# Fitting a nanobody to a helix and strand edge of a Nocardia DUF4286 protein

This site on a DUF4286 family protein from Nocardia poses a problem of mixed chemistry. A helical stretch displays hydrophobic side chains among glutamates and a lysine, beside a strand with exposed backbone groups. A binder has to cover the greasy parts without stranding polar ones away from water.

The target sequence is: MAQRLLVFATPRAGAEEEYEKWYSEVHIPEMLEIPGVVSAEWHRLVRGGPDDESHLSVFVLAADAEATAVLGELRARSTDGRMTMSPAVDPTHTKITVYEAL

The starting nanobody is: DVQLVESGGGLVQAGGSLRLSCAASGFTFRDESMYWGRQAPGKGREWVSFIFKNGDTTAYASSVKGRFTISRDNAKNTLYLQMNNLKPEDTALYYCAKLERHGGSKLTMSWGQGTQVTVSS

Predicted starting complex, target first:
Amino acid sequence: MAQRLLVFATPRAGAEEEYEKWYSEVHIPEMLEIPGVVSAEWHRLVRGGPDDESHLSVFVLAADAEATAVLGELRARSTDGRMTMSPAVDPTHTKITVYEAL
Amino acid sequence: DVQLVESGGGLVQAGGSLRLSCAASGFTFRDESMYWGRQAPGKGREWVSFIFKNGDTTAYASSVKGRFTISRDNAKNTLYLQMNNLKPEDTALYYCAKLERHGGSKLTMSWGQGTQVTVSS
Repeated sequence: MAQRLLVFATPRAGAEEEYEKWYSEVHIPEMLEIPGVVSAEWHRLVRGGPDDESHLSVFVLAADAEATAVLGELRARSTDGRMTMSPAVDPTHTKITVYEAL
Repeated sequence: DVQLVESGGGLVQAGGSLRLSCAASGFTFRDESMYWGRQAPGKGREWVSFIFKNGDTTAYASSVKGRFTISRDNAKNTLYLQMNNLKPEDTALYYCAKLERHGGSKLTMSWGQGTQVTVSS
């Protein structure tokens, strides 16, 4: 069954345009380079409560990919500098979850 | 019908230089940010470099920063990677890529077949 990584995030206040440009032009392409990541969708929150984040990205994984392996590779690339990070990122408002199709 | 065709790879001694080219067709090249990536033997693909559509913003992997330079010629629909001071660990299949934007918000990558760079010690 294909798994999906869902990333909920709100950028630092006042850095929304910088965040969106970096995310779409740099971060998503870098995520799509990770083995097992097939496609991405990217969304803005339209309706939610005060605890919801302003942005959601969905990374679809290949049917034979495991989210744990993809997350491990993401961590490795983040540690060794193969992931380009933006100062617009607010780590306290970034949440990664994994879903599986039923 | 996006086509990306890399060339300029080859065998080179450590410390040497190569210049890679990527000929692009099937899209409006000057409107797209462009990417170089590589895949070393037994390893997954990794980013090497990125250039914005207007050419003035670039980013590099830490392992190549200061040695590699990405550039583009929008009149020729061609992306370049100048690789200097090559090391054996730079041995890889090098490919160019672009982000594909589909209906809705779906994004994928298109990449070429690649050009082999082999750096001997």

All structures and outcomes here are computed predictions, with no binding measurements behind them. Numbering is sequential along each chain, and residues are the binder's unless marked as the target's. Each trial modifies the template, meaning the best design so far.

## CDR3 and CDR2 around the helix

Trial 1 is F52W+L107Y+M109V. F52 rests on target K21 and E25, and M109 on target P29 and L32. L107 fits against target I28 and A40, sharing a backbone hydrogen bond with the latter. In this model, the mutations appear to weaken binding. No reliable pose emerges, so the cause is unclear.

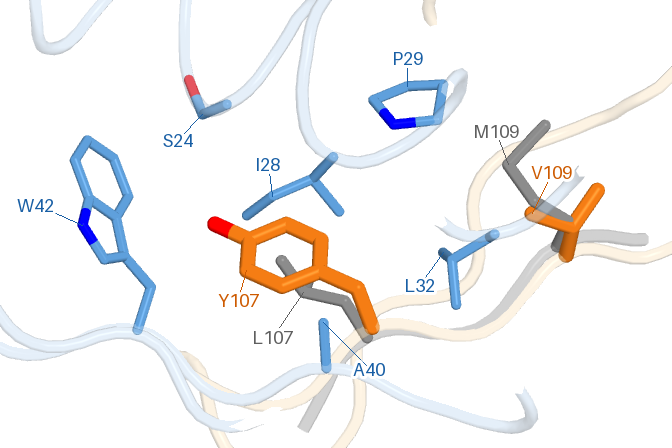
L107Y and M109V, with old side chains gray, new ones orange, and target residues including I28, P29 and L32 blue. Only one of the repeated predictions is pictured each time, with dashes for its possible hydrogen bonds; the discussion ignores those that don't recur across predictions.

Trial 2, L99I+S105L, changes two light contacts: L99 grazes target S24, I28, P29 and L32, and S105 skims target A40 to H43. The result is a predicted affinity loss. The docking is uncertain, but loop shape may matter even where contact is slight.

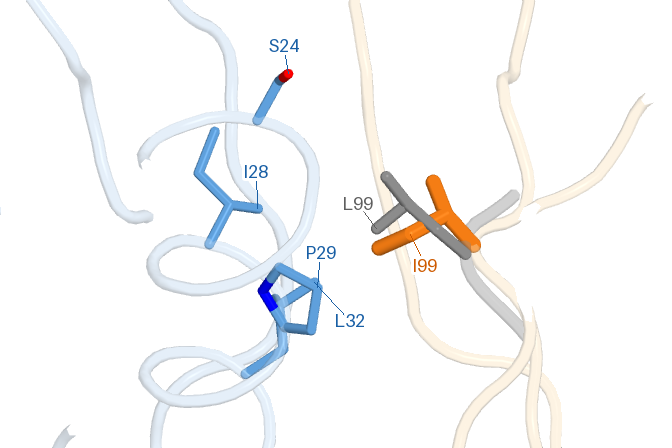
L99I beside target S24, I28, P29 and L32.

Trial 3, L99D+K106Q+L107T, replaces both leucines near target I28, plus K106, which lies against target S39. This variant is predicted to underperform the template. It cannot be placed confidently; polar groups plausibly suit this hydrophobic patch poorly.

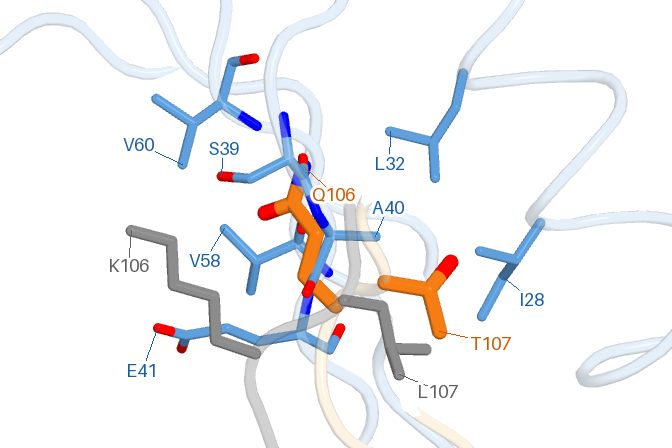
L107T and K106Q laid onto the template's pose, near target I28, S39 and A40.

Trial 4, F50M+F52E, removes the rings touching target E25 and V26 (F50) and target K21 and E25 (F52). According to the prediction, the binder holds the target better, and it becomes the template. E52 forms a salt bridge with target K21, though it sits against the like-charged target E25. M50 still touches that glutamate, while R101 loses its bridge to it. The new ion pair may outweigh these costs, but neither mutation is tested alone.

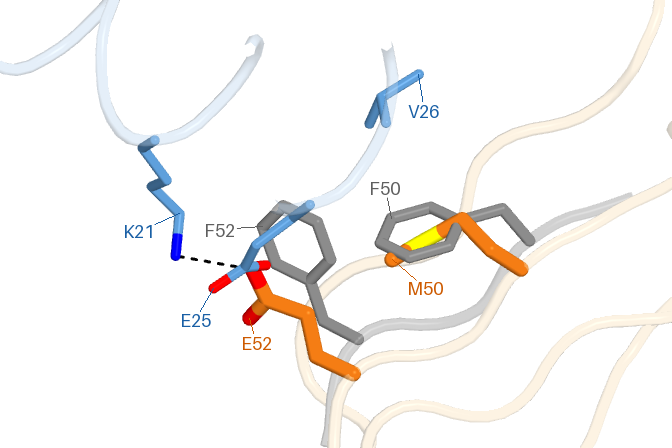
F52E and F50M beside target K21, E25 and V26.

Trial 5 is K106R+L107I+M109W, at residues covering target S39, I28, A40, P29 and L32. Predicted binding deteriorates sharply, leaving no dependable pose. Tryptophan may be too bulky here, or beta-branched isoleucine may fit badly.

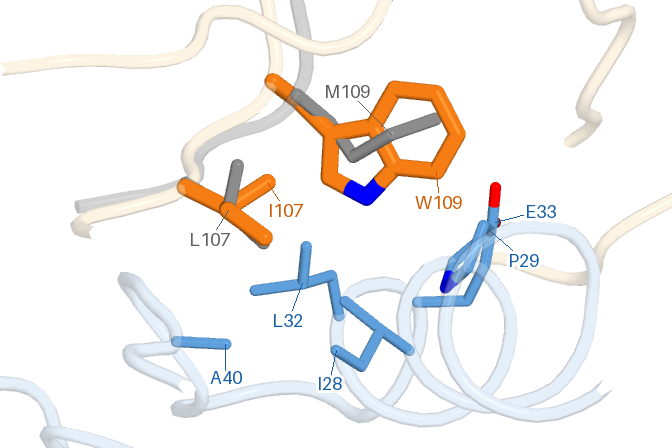
L107I and M109W near target I28, P29, L32 and A40.

Trial 6, M50N+L99F, alters the methionine on target E25 and the leucine brushing target S24, I28 and L32. The modelled binder appears far worse at binding. Its placement is unresolved, so crowding by phenylalanine is only a guess.

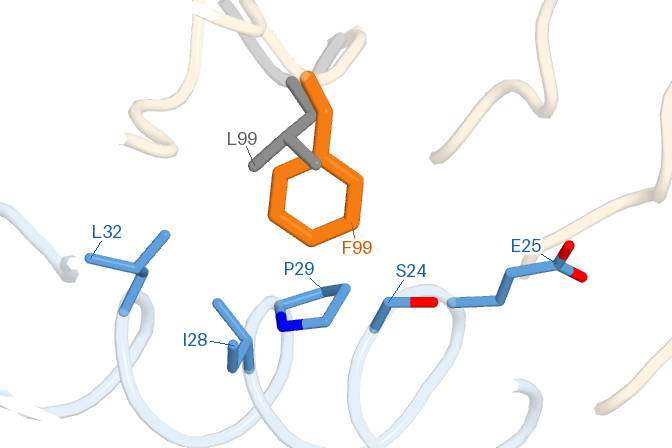
L99F near target S24, I28 and L32.

## CDR1 on the helix and the CDR3 turn

Trial 7 is Y35W+E52L+S105G. Y35 touches target P29 and hydrogen-bonds to the backbone of target E25, E52 pairs with target K21, and S105 skims the strand. The variant shows a predicted affinity gain and is carried forward. W35 spans target P29 and E30, while L52 and G105 make only glancing contact. W47 gains a hydrogen bond to the target P29 backbone and K53 a salt bridge to target E25, as contacts from R45, E46 and M50 drop away. The broader ring may reseat the binder on the helix, though all three mutations could contribute.

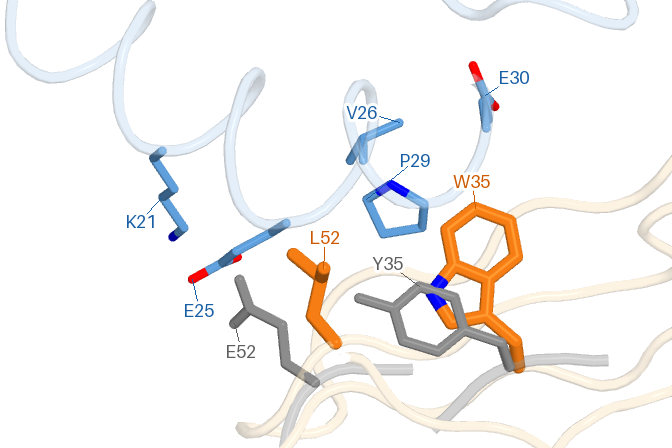
Y35W and E52L near target K21, E25, P29 and E30.

Trial 8, L52I+G105S, changes residues that just reach target K21 and E25, and target A40 to W42, respectively. This binder falls short of the template in predicted binding. Both positions remain peripheral, and W35 loses target E30 although the framework gains contacts. Glycine's flexibility or leucine's shape may help seat the loops.

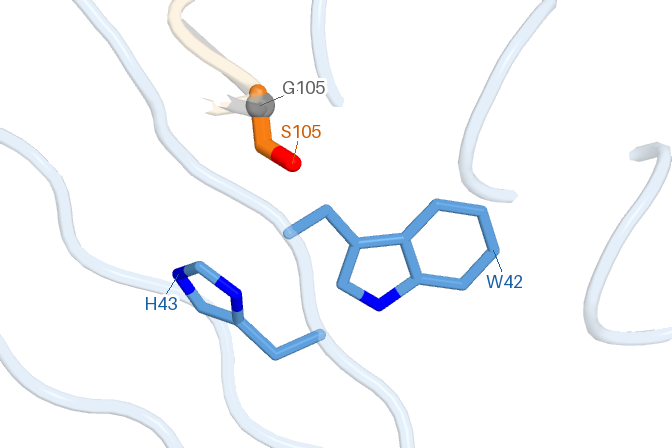
G105S beside target W42 and H43.

Trial 9 is W35V+G104N. W35 covers target P29 and E30, and G104 grazes target H43. The prediction has the binder holding on far less well, without a trustworthy pose. Valine probably cannot cover what the ring does.

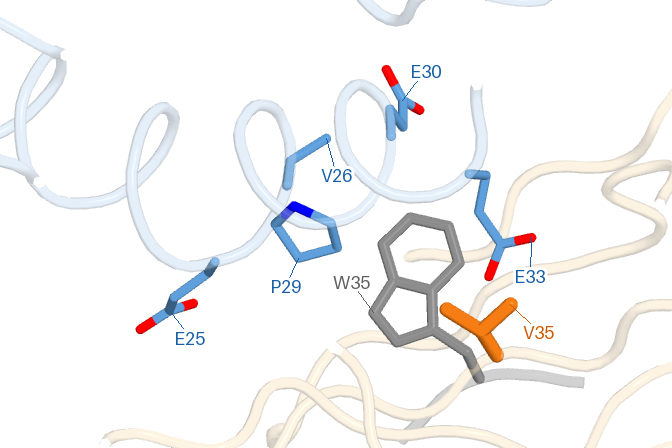
W35V near target V26, P29 and E30.

Trial 10, L99E+R101W, replaces the leucine near target I28 and L32 and an arginine with no stable target contact. Binding is expected to deteriorate greatly. The geometry is uncertain, but as with L99D, a carboxylate beside hydrophobic residues may be costly.

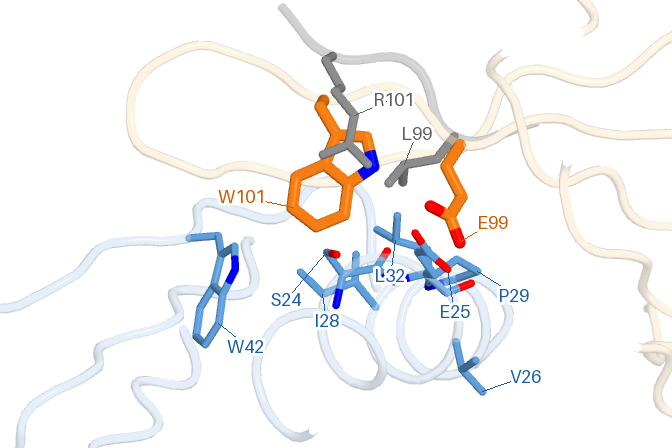
R101W and L99E laid onto the template's pose, near target E25, I28 and L32.

## The strand edge and neighboring helix

Trial 11, K106Y+L107F, puts rings in place of the residues on target S39, I28 and A40. In this model, binding appears far weaker. Those contacts persist, and G105 adds a backbone hydrogen bond with target W42, while K53 loses its salt bridge. The contacts alone do not explain so large a drop.

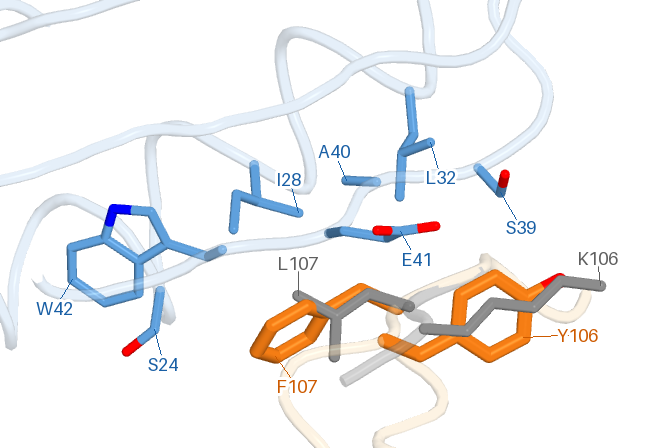
L107F and K106Y near target I28, S39, A40 and W42.

Trial 12 is W35Y+N54D+M109S. W35 and M109 both lean on target P29, while N54 has no regular partner. A large predicted affinity loss follows. No pose is convincing, perhaps because both side chains covering the proline shrink.

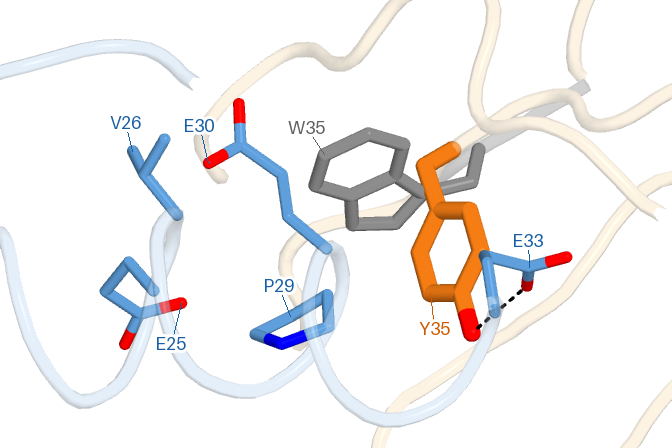
W35Y near target E25, P29 and E30.

Trial 13, L52W+K106H, changes the light contact with target K21 and E25 and the packing on target S39. The variant is predicted to bind far less well than the template, and its docking is unsettled. Both trials with W52 lose, though neither isolates it.

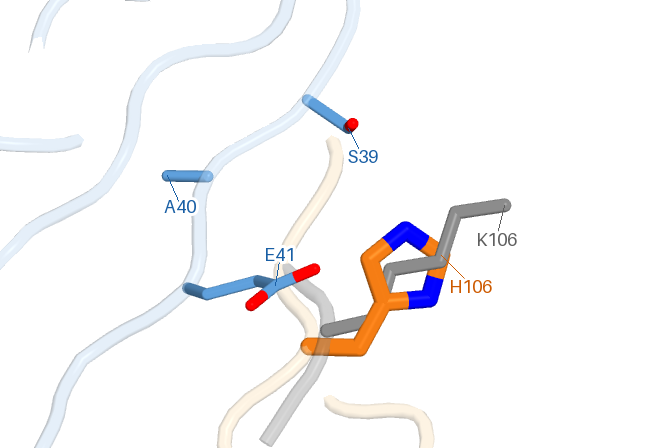
K106H beside target S39, A40 and E41.

## The helix face under CDR1 and CDR2

Trial 14, W35P+L52T, replaces the ring on target P29 and E30 and the leucine near target K21 and E25. According to the prediction, the grip weakens. T52 touches target E25, but P35 makes no lasting contact, and both the W47 hydrogen bond and the K53 salt bridge disappear. New framework contacts apparently fail to compensate.

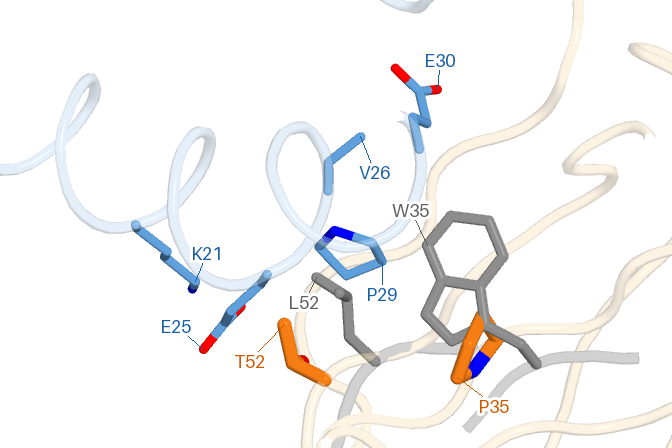
W35P and L52T near target K21, E25, P29 and E30.

Trial 15 is W35Y+T57D+M109L. W35 and M109 share target P29, while T57 has no consistent contact. Modelled binding deteriorates. Y35 bonds to the target E25 backbone, D57 pairs with target K21, and L109 reaches target P29, L32 and E33. However, W47, K53 and Y95 lose polar links to target P29, E25 and E33, respectively, which may outweigh the additions.

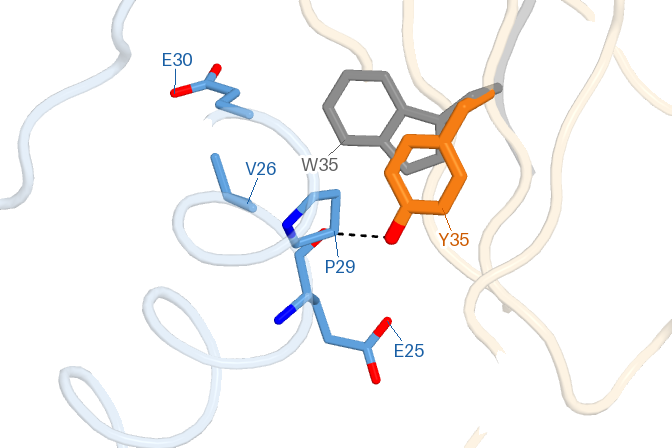
W35Y beside target E25, V26, P29 and E30.

Trial 16 is M50F+E100Q. M50 now only brushes target E25 and V26, and E100 has no steady partner. In this model, the pair appears to improve binding, so the variant becomes the template. F50 settles against target V26, while Q100 still lacks a partner. Better hydrophobic cover could explain the gain, as could less negative charge facing an acidic site.

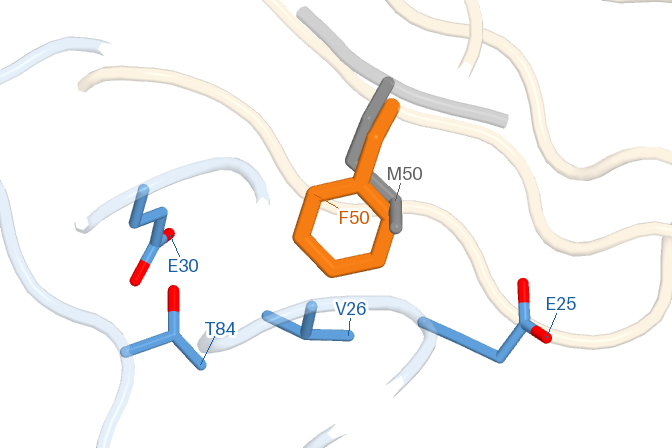
M50F near target E25, V26, E30 and T84.

## Across the strand and helix

Trial 17 is K53D+G104L+G105P. K53 lightly touches target E25, G105 skims target A40 and E41, and G104 has no persistent contact. Predicted affinity falls steeply, with no credible pose. Aspartate may repel target E25, and the turn may need its glycines.

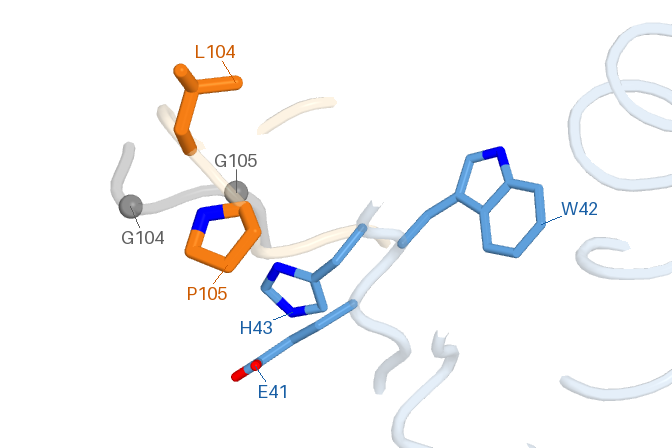
G105P and G104L near target E41, W42 and H43.

Trial 18, W35L+L107M, changes the ring now spanning target V26, P29 and E30 and the leucine on target I28 and A40. This binder trails the template badly in computed binding and cannot be positioned reliably. Hydrophobicity without matching shape seems insufficient.

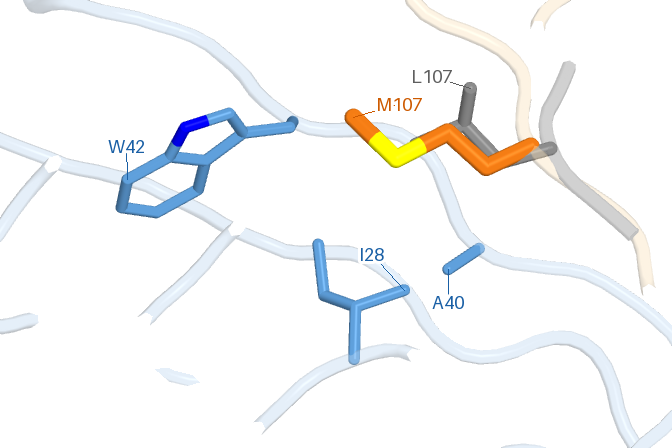
L107M beside target I28, A40 and W42.

Trial 19, W35Y+T108A, alters that same ring and the threonine against target S39. The prediction makes the binder far worse at holding the target. It docks differently, with Y35 hydrogen-bonding to target E18 and touching target P87, and A108 lacking steady contact. Trimming helix and strand contacts together may destabilize the original pose.

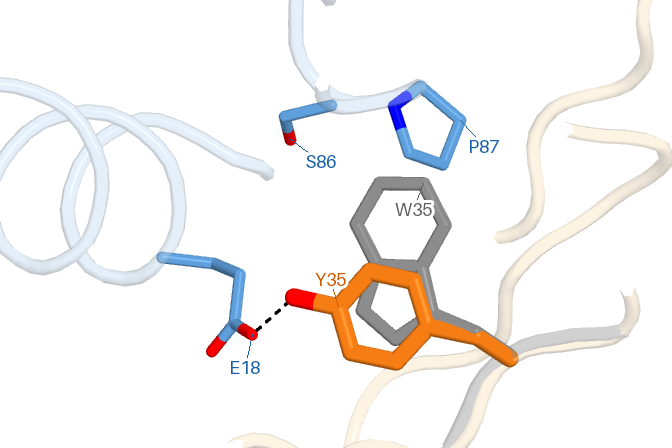
W35Y near target E18, S86 and P87, with the template laid onto the variant's pose.

## What this surface wants

The best design comes from trial 16 and differs from the start by Y35W+F52L+E100Q+S105G. It is predicted to bind far better, with moderate confidence in the interface.

Its sequence is: DVQLVESGGGLVQAGGSLRLSCAASGFTFRDESMWWGRQAPGKGREWVSFILKNGDTTAYASSVKGRFTISRDNAKNTLYLQMNNLKPEDTALYYCAKLQRHGGGKLTMSWGQGTQVTVSS

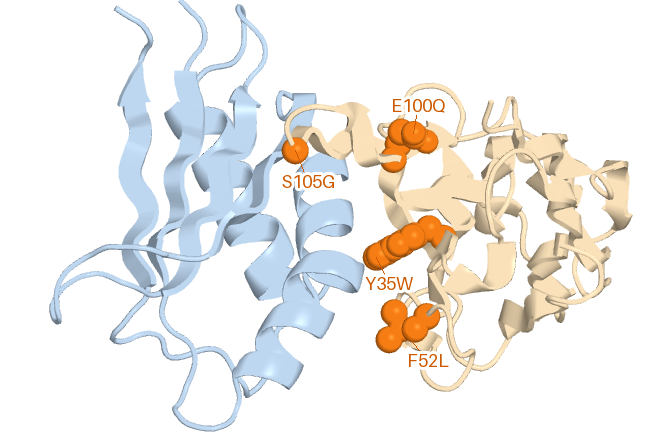
The final complex, with the target pale blue, the binder pale orange, and side chains that differ from the start as orange spheres.

The predictions favor closely fitted hydrophobic cover of the helix: tryptophan at 35 over target V26, P29 and E30, phenylalanine at 50 on target V26, and flexible methionine at 109 on target P29 and L32. At the strand, they favor leucine at 107 against target I28, backbone-bonded to target A40, with K106 and T108 on target S39. Hydrogen bonds from S33 to target E25, W47 to the target P29 backbone and Y95 to target E33 serve the polar groups.

Because every trial combines mutations, preferences at single positions remain inferences. On that footing, the predictions favor keeping L99 and the glycines at 104 and 105, and avoiding smaller residues at 35, acids at 99, and aromatic rings at 106, 107 or 109.